Our target is a recombinase family protein from the Streptomyces violaceusniger group: MTDDAPAFVFIYDREFADDAESSESRISACREYARLMGWEVAGQWVEPQGSGNRLNWRGMAAAMAHQGNGRKAICLVSGWDRISIDPQEWVALRRLVHRAGGMCWSVDTASSVS

Our starting design is a 64-residue minibinder: NKRRAAIRFVFKQIDQVIDDIAEIYIQVAKDPSKKEKAKKQLRELIEELYRLEEKLHELIFSPQ

Predicted complex (target, then binder):
């Protein structure tokens, strides 16, 4: 990718008890996607099963803010449902990333069939 | 250059749409009578968000 590409990626994953795929598999998919796009993976954040307070999401957003220097960070997830299945929460969490100077992206959206 | 400017502009548009959606949810929480009007606004803004994200993907990854 060129100098116009986003500077780095923070991979975020959230574990559910009945997930069909392991967290390791979802994170691997994110790493492969970043490699294909030419994005540097600068961090990995995993919200453990049962965590309701999203400490890892908030820590990721804080890390994005500290890396500010005109460079854009991308929060990369394997699917949008890793952020939240509740639309209000989904938007509120994404707002935290945007206010930290980043944005969110999903592997499934980039490769989904309509 | 023009490509970088277009990418920055779309980022800014996405930023604004996220803010608008979040603010609508905040206002409905304060005044539930706004709920039915908000459903239409949210649908339109979420569709706009998806359109902007597709546009951003095209700007970043289209052939040169």
């Amino acid at each position: 990718m060129t100098d116009d590409a986003p500077a780095f990626v923070f991979i975020y994953d959230r574990e559910f008890a009945d997930d069909a795929e392991s967290s390791e598999s979802r994170i691997s998919a994110c790493r492969e996607y970043a490699r294909l796009m030419g994005w540097e993976v600068a961090g990995q954040w995993v919200e453990p099963q049962g965590s309701g307070n999203r400490l890892n999401w908030r820590g990721m957003a804080a890390a994005m803010a500290h890396q500010g220097n005109g460079r854009k960070a991308i929060c990369l997830v394997s699917g949008w449902d890793r952020i939240s299945i509740d639309p209000q929460e989904w938007v509120a969490l994404r707002r935290l990333v945007h206010r930290a100077g980043g944005m969110c992206w999903s592997v499934d959206t980039a490769s989904s069939v309509s | 250059n023009k490509r970088r400017a277009a990418i920055r502009f779309v980022f800014k548009q996405i930023d604004q749409v996220i803010d608008d959606i979040a603010e609508i949810y905040i206002q409905v929480a304060k005044d539930p009578s706004k709920k039915e009007k908000a459903k239409k606004q949210l649908r339109e803004l979420i569709e706009e968000l998806y359109r902007l994200e597709e546009k951003l993907h095209e700007l970043i990854f289209s052939p040169q």

The site has two parts. A target helix running through Pro87 to Arg99 offers hydrophobic side chains, Trp90 and Val91, beside the positively charged Arg94, Arg95 and Arg99. Nearby, a target strand presents Met103 and Trp105. The binder's first helix lies along the target helix, while its second reaches from Trp90 across to the strand.

All the structures and binding effects here are computed, and nothing has been measured. Each mutant changes the binder, starting from the running best, and is compared with that design.

## Ile18 to Val

We begin in the first helix with Ile18 to Val, and predicted affinity decreases. The isoleucine rests against the target's Arg94, Arg95 and His98. Valine keeps the branched shape but is a carbon shorter, so it may fill that space less well. The mutant cannot be placed reliably on the target, which leaves its contacts unknown.

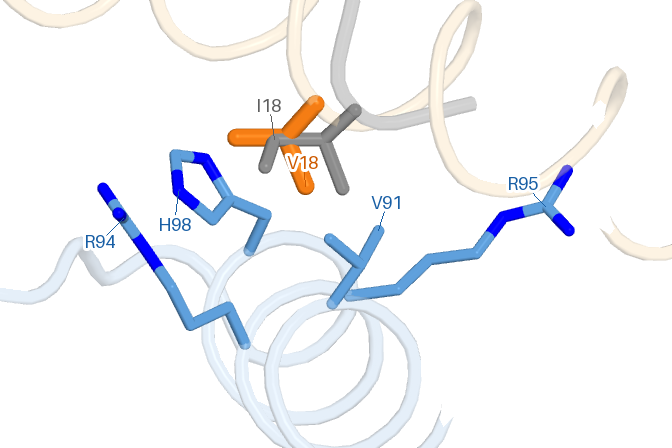
Ile18 to Val, with the old side chain gray, the new one orange, and the target's Val91, Arg94, Arg95 and His98 blue. Dashes in these pictures mark polar contacts in a single prediction; only those that persist from model to model count as bonds in the text.

## Tyr25 to Ile

Tyr25 to Ile is predicted to destabilize the complex. Farther along the first helix, the tyrosine lies against the target's Pro87 and Gln88. Flat aromatic rings often pair well with proline, and a branched isoleucine may be a poor replacement, though the mutant's modelled position is too uncertain to check.

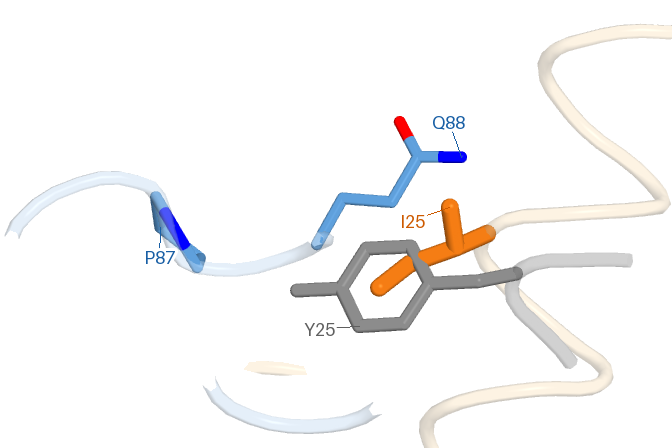
Tyr25 to Ile beside the target's Pro87 and Gln88.

## Ile26 to Ala

Next door, Ile26 to Ala brings a predicted loss. The isoleucine only grazes the target's Arg95, and the mutant yields no dependable arrangement of the complex, so the contacts do not explain this result. We still hold the starting design.

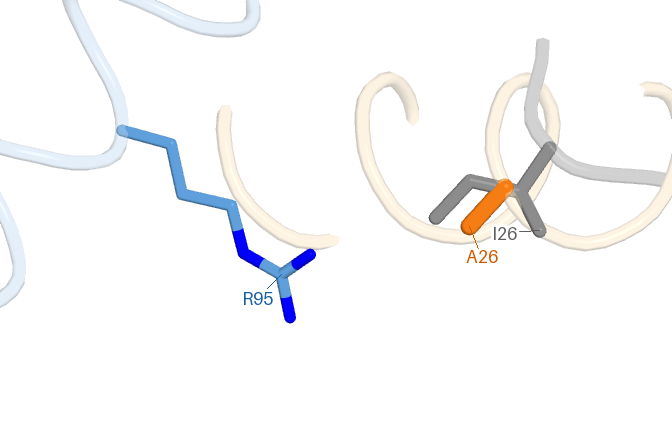
Ile26 to Ala near the target's Arg95.

## His57 to Lys

Moving to the second helix, His57 to Lys leaves predicted affinity about the same. Lysine leans on the target's Trp105, as histidine does. The binder's Tyr50 picks up the target's Trp90, while the binder's Glu53 parts from Trp105, perhaps an even trade. We keep histidine.

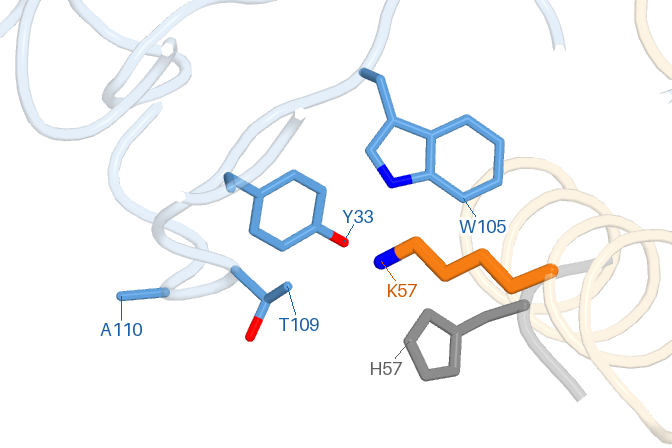
His57 to Lys with the target's Tyr33, Trp105, Thr109 and Ala110.

## His57 to Asn

With His57 to Asn, predicted binding is essentially unchanged. Asparagine retains the target's Trp105, touches Ala110 and hydrogen-bonds to the backbone of Thr109, while the binder's Glu53 meets the target's Trp80. Notice that added contacts need not bring a predicted gain. The running best stays as it is.

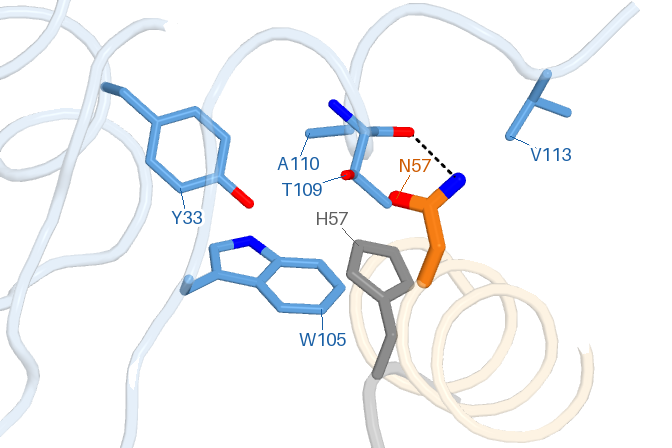
His57 to Asn among the target's Trp105, Thr109 and Ala110.

## His57 to Arg

His57 to Arg is predicted to boost binding. Arginine keeps the target's Trp105, adds Thr109, and hydrogen-bonds to the target's Tyr33 and the backbone of Ser106. Its long stem and flat, hydrogen-donating tip seem suited to this mixed aromatic and polar patch; given the lysine result, charge alone is probably insufficient.

Elsewhere, the binder's Tyr50 engages the target's Trp90 and Ser111, and the binder's Glu53 leaves Trp105. We carry Arg57 forward.

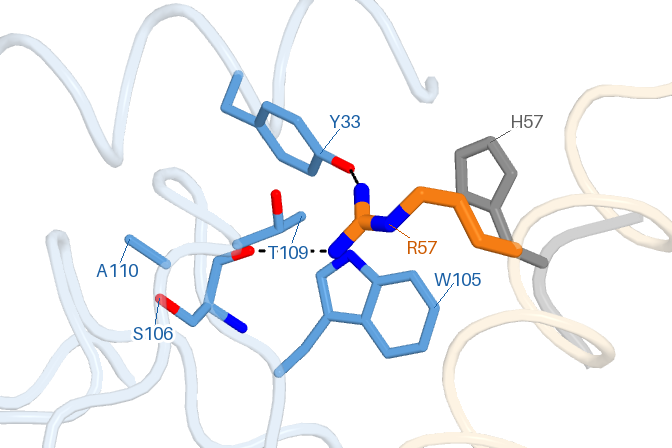
His57 to Arg with the target's Tyr33, Trp105, Ser106 and Thr109.

## Leu49 to Ala

Predicted affinity decreases with Leu49 to Ala. This second-helix leucine sits against the target's Trp90, whereas alanine makes no lasting contact, so lost hydrophobic packing is the likely cost. The binder's Ile18 also slips off the target's His98, and a new contact between binder Tyr50 and target Trp80 apparently cannot compensate.

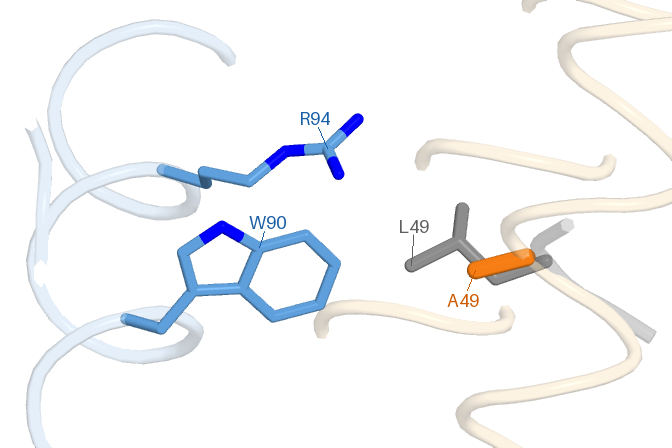
Leu49 to Ala beside the target's Trp90 and Arg94.

## Ile18 to Leu

Ile18 to Leu produces a large predicted loss. Leucine touches the same target residues, Arg94, Arg95 and His98, but the binder's Asp15 loses its hydrogen bond to His98. The binder's Arg4 and Arg57 also separate from the target's Asp3 and Thr109, respectively. Since the two side chains are equal in size, we can infer that the position of the branch matters.

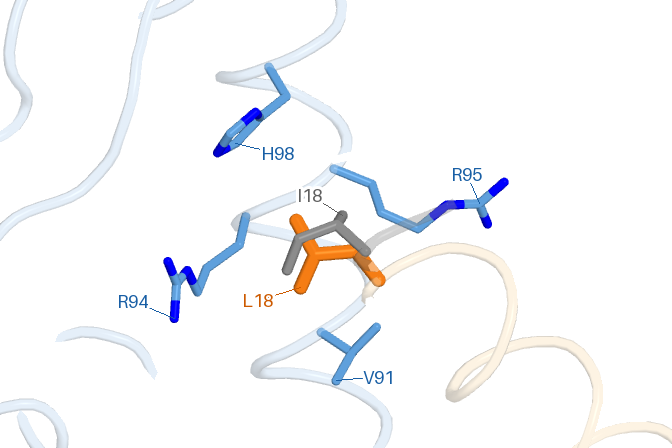
Ile18 to Leu against the target's Arg94, Arg95 and His98.

## Phe11 to Lys

Early in the first helix, Phe11 to Lys is predicted to stabilize the complex. Phenylalanine contacts the target's Lys72 and Met103, and lysine keeps Met103. A flexible chain with a polar tip may better suit the adjoining target loop, where glycines leave the backbone accessible.

The contacts alone do not settle the reason: binder Tyr50 shifts from target Ser111 to Ser112, giving up a hydrogen bond, and binder Arg57 loses its bond to target Tyr33. Lys11 joins Arg57 in the running best.

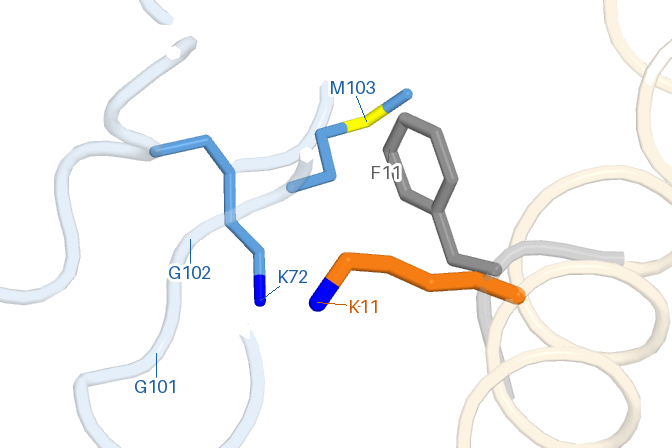
Phe11 to Lys with the target's Lys72, Gly101, Gly102 and Met103.

## Ile21 to Phe

Ile21 to Phe is predicted to diminish binding sharply. Isoleucine meets the target's Val91, and the larger ring reaches Gln88 as well. But contacts rearrange along the first helix: binder Ile18 trades target Arg94 for Val91, binder Tyr25 leaves target Pro87, and binder Arg4 moves its salt bridge from target Asp4 to Asp3. The extra bulk may push the helix out of its seat.

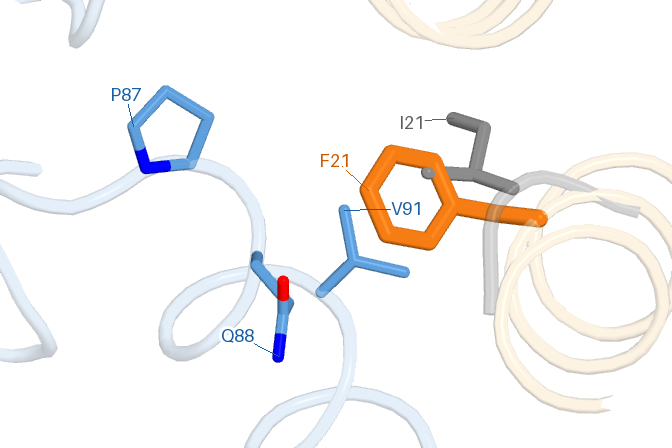
Ile21 to Phe near the target's Pro87, Gln88 and Val91.

## Ala22 to Leu

For Ala22 to Leu, predicted affinity decreases steeply. Alanine tucks against the target's Arg95, and leucine extends to Val91 and Ala92 too. Again, binder Ile18 gains target Val91 while binder Tyr25 loses target Pro87. This shared pattern suggests that the helices sit too close here for a larger side chain.

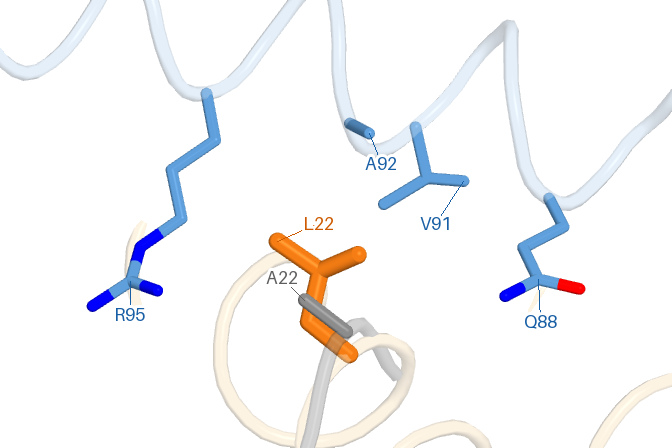
Ala22 to Leu facing the target's Val91, Ala92 and Arg95.

## Leu56 to Met

Back in the second helix, Leu56 to Met gives a predicted gain. Both side chains lie against the target's Met103 and Trp105, so no new partner accounts for it. Methionine is unbranched and flexible, and may mould itself more closely to this hydrophobic face of the strand. We carry Met56 forward.

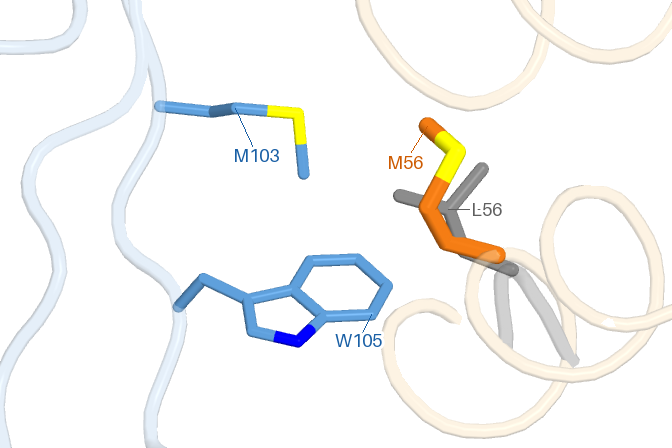
Leu56 to Met over the target's Met103 and Trp105.

## Met56 to Asn

Met56 to Asn is predicted to destabilize the complex. Where methionine settles onto the target's Met103 and Trp105, the shorter, polar asparagine only brushes them. Taken with leucine, this suggests that the position needs both reach and hydrophobic character. Methionine stays.

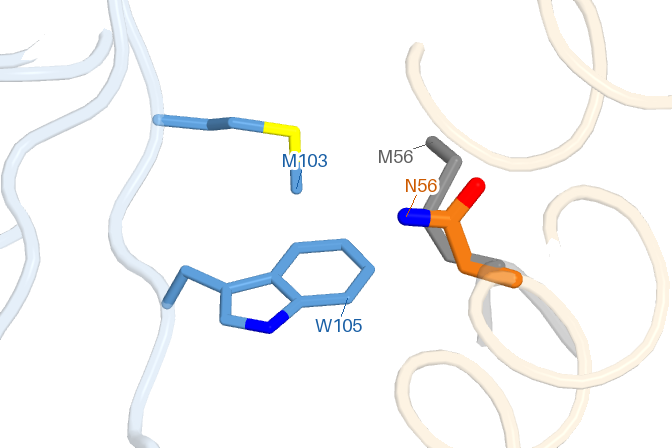
Met56 to Asn beside the target's Met103 and Trp105.

## Ile46 to Phe

With Ile46 to Phe, predicted affinity increases. This second-helix isoleucine has no persistent partner on the target, but phenylalanine reaches Trp90 and Val91. Here added bulk probably fills vacant space and covers hydrophobic surface, with the other contacts undisturbed. Phe46 enters the running best.

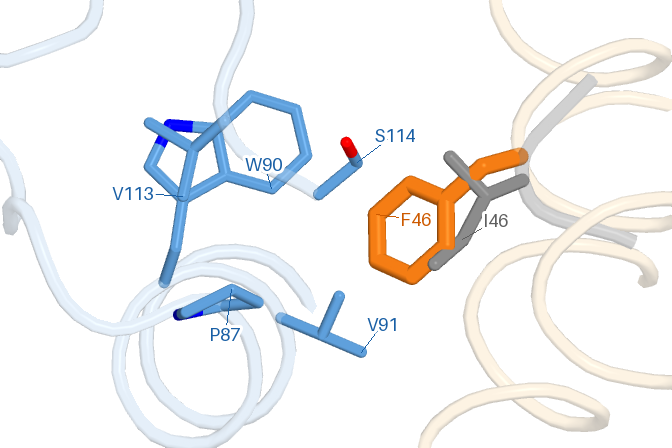
Ile46 to Phe with the target's Pro87, Trp90 and Val91.

## Tyr25 to Phe

Tyr25 to Phe makes no appreciable difference to predicted binding. Either ring rests on the target's Pro87 and Gln88, which suggests that the hydroxyl contributes little. The running best keeps its tyrosine.

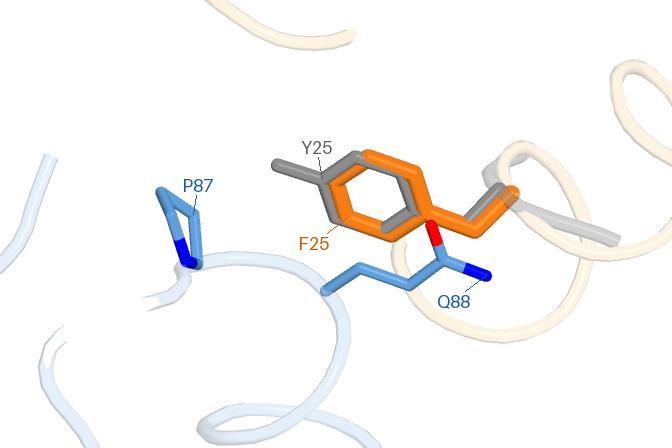
Tyr25 to Phe against the target's Pro87 and Gln88.

## Glu53 to Tyr

Glu53 to Tyr is predicted to destabilize the complex severely. From the second helix, glutamate forms a salt bridge with the target's Arg94. Tyrosine removes the negative charge and adds a bulky ring, and either could be responsible. With no trustworthy model of the bound mutant, we cannot separate them.

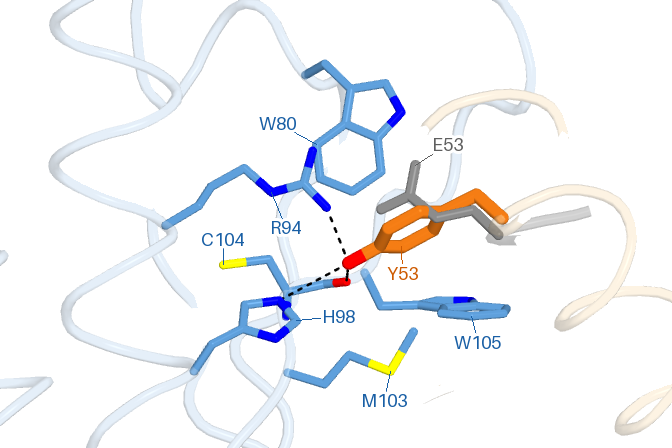
Glu53 to Tyr among the target's Trp80, Arg94, His98 and Trp105.

## Asp15 to Ser

Predicted affinity holds roughly steady with Asp15 to Ser. Aspartate hydrogen-bonds to the target's His98, whereas serine simply touches it, so that bond appears dispensable. Nearby, the binder's Lys11 switches its hydrogen bond from the backbone of target Gly102 to that of Gly101. We retain aspartate.

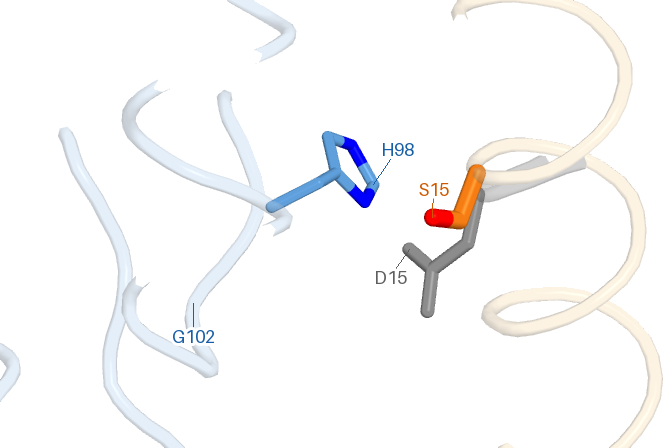
Asp15 to Ser near the target's His98 and Gly102.

## Tyr25 to Ser

Tyr25 to Ser is predicted to diminish binding. Serine keeps the target's Gln88 but loses Pro87, which the binder's Phe46 now touches. The binder's Arg4 and Lys11 also lose their packing against the target's Asp4 and Gly102, respectively. With phenylalanine tolerated and isoleucine disfavored, the aromatic ring looks like the useful feature.

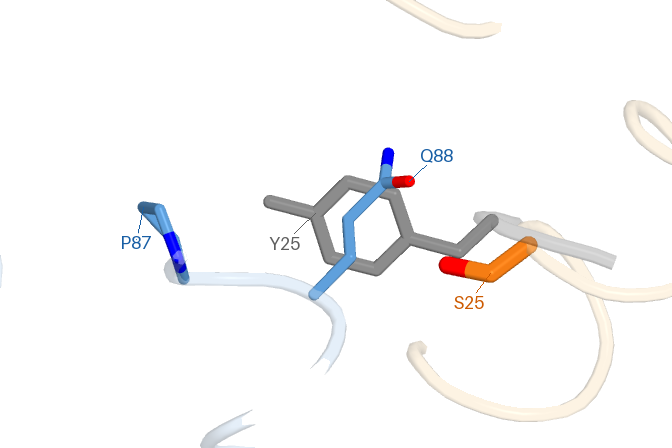
Tyr25 to Ser beside the target's Pro87 and Gln88.

## What this target wants

The overall best combines Phe11 to Lys, Ile46 to Phe, Leu56 to Met and His57 to Arg, for a large predicted gain over the start and a confidently modelled interface.

Here is its sequence: NKRRAAIRFVKKQIDQVIDDIAEIYIQVAKDPSKKEKAKKQLRELFEELYRLEEKMRELIFSPQ

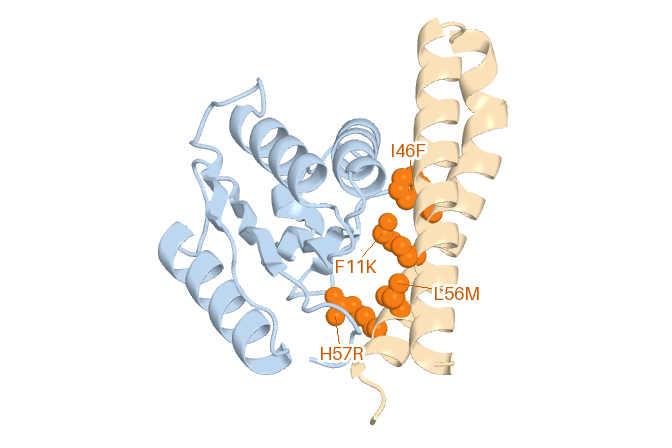
The whole final complex, with the target pale blue, the binder pale orange, and side chains that differ from the start as orange spheres.

Along the binder's first helix, the predictions favor a close fit to the target helix: isoleucine at 18 and 21, a small alanine at 22, and an aromatic ring at 25 against the target's Pro87. They prefer lysine to phenylalanine at 11 and, for unclear reasons, isoleucine to alanine at 26, while 15 accepts aspartate or serine. The binder's Asp19 and Glu23 form modelled salt bridges with the target's arginines, though no mutant tests them.

On the second helix, they favor phenylalanine at 46 and leucine at 49 around the target's Trp90, glutamate at 53 opposite Arg94, and methionine at 56 with arginine at 57 over Trp105. They disfavor reshaping 18, enlarging 21 or 22, removing the ring at 25, shortening the hydrophobic side chains at 49 or 56, and putting tyrosine at 53. Extra bulk seems to pay where it reaches uncovered target surface and leaves the existing fit intact.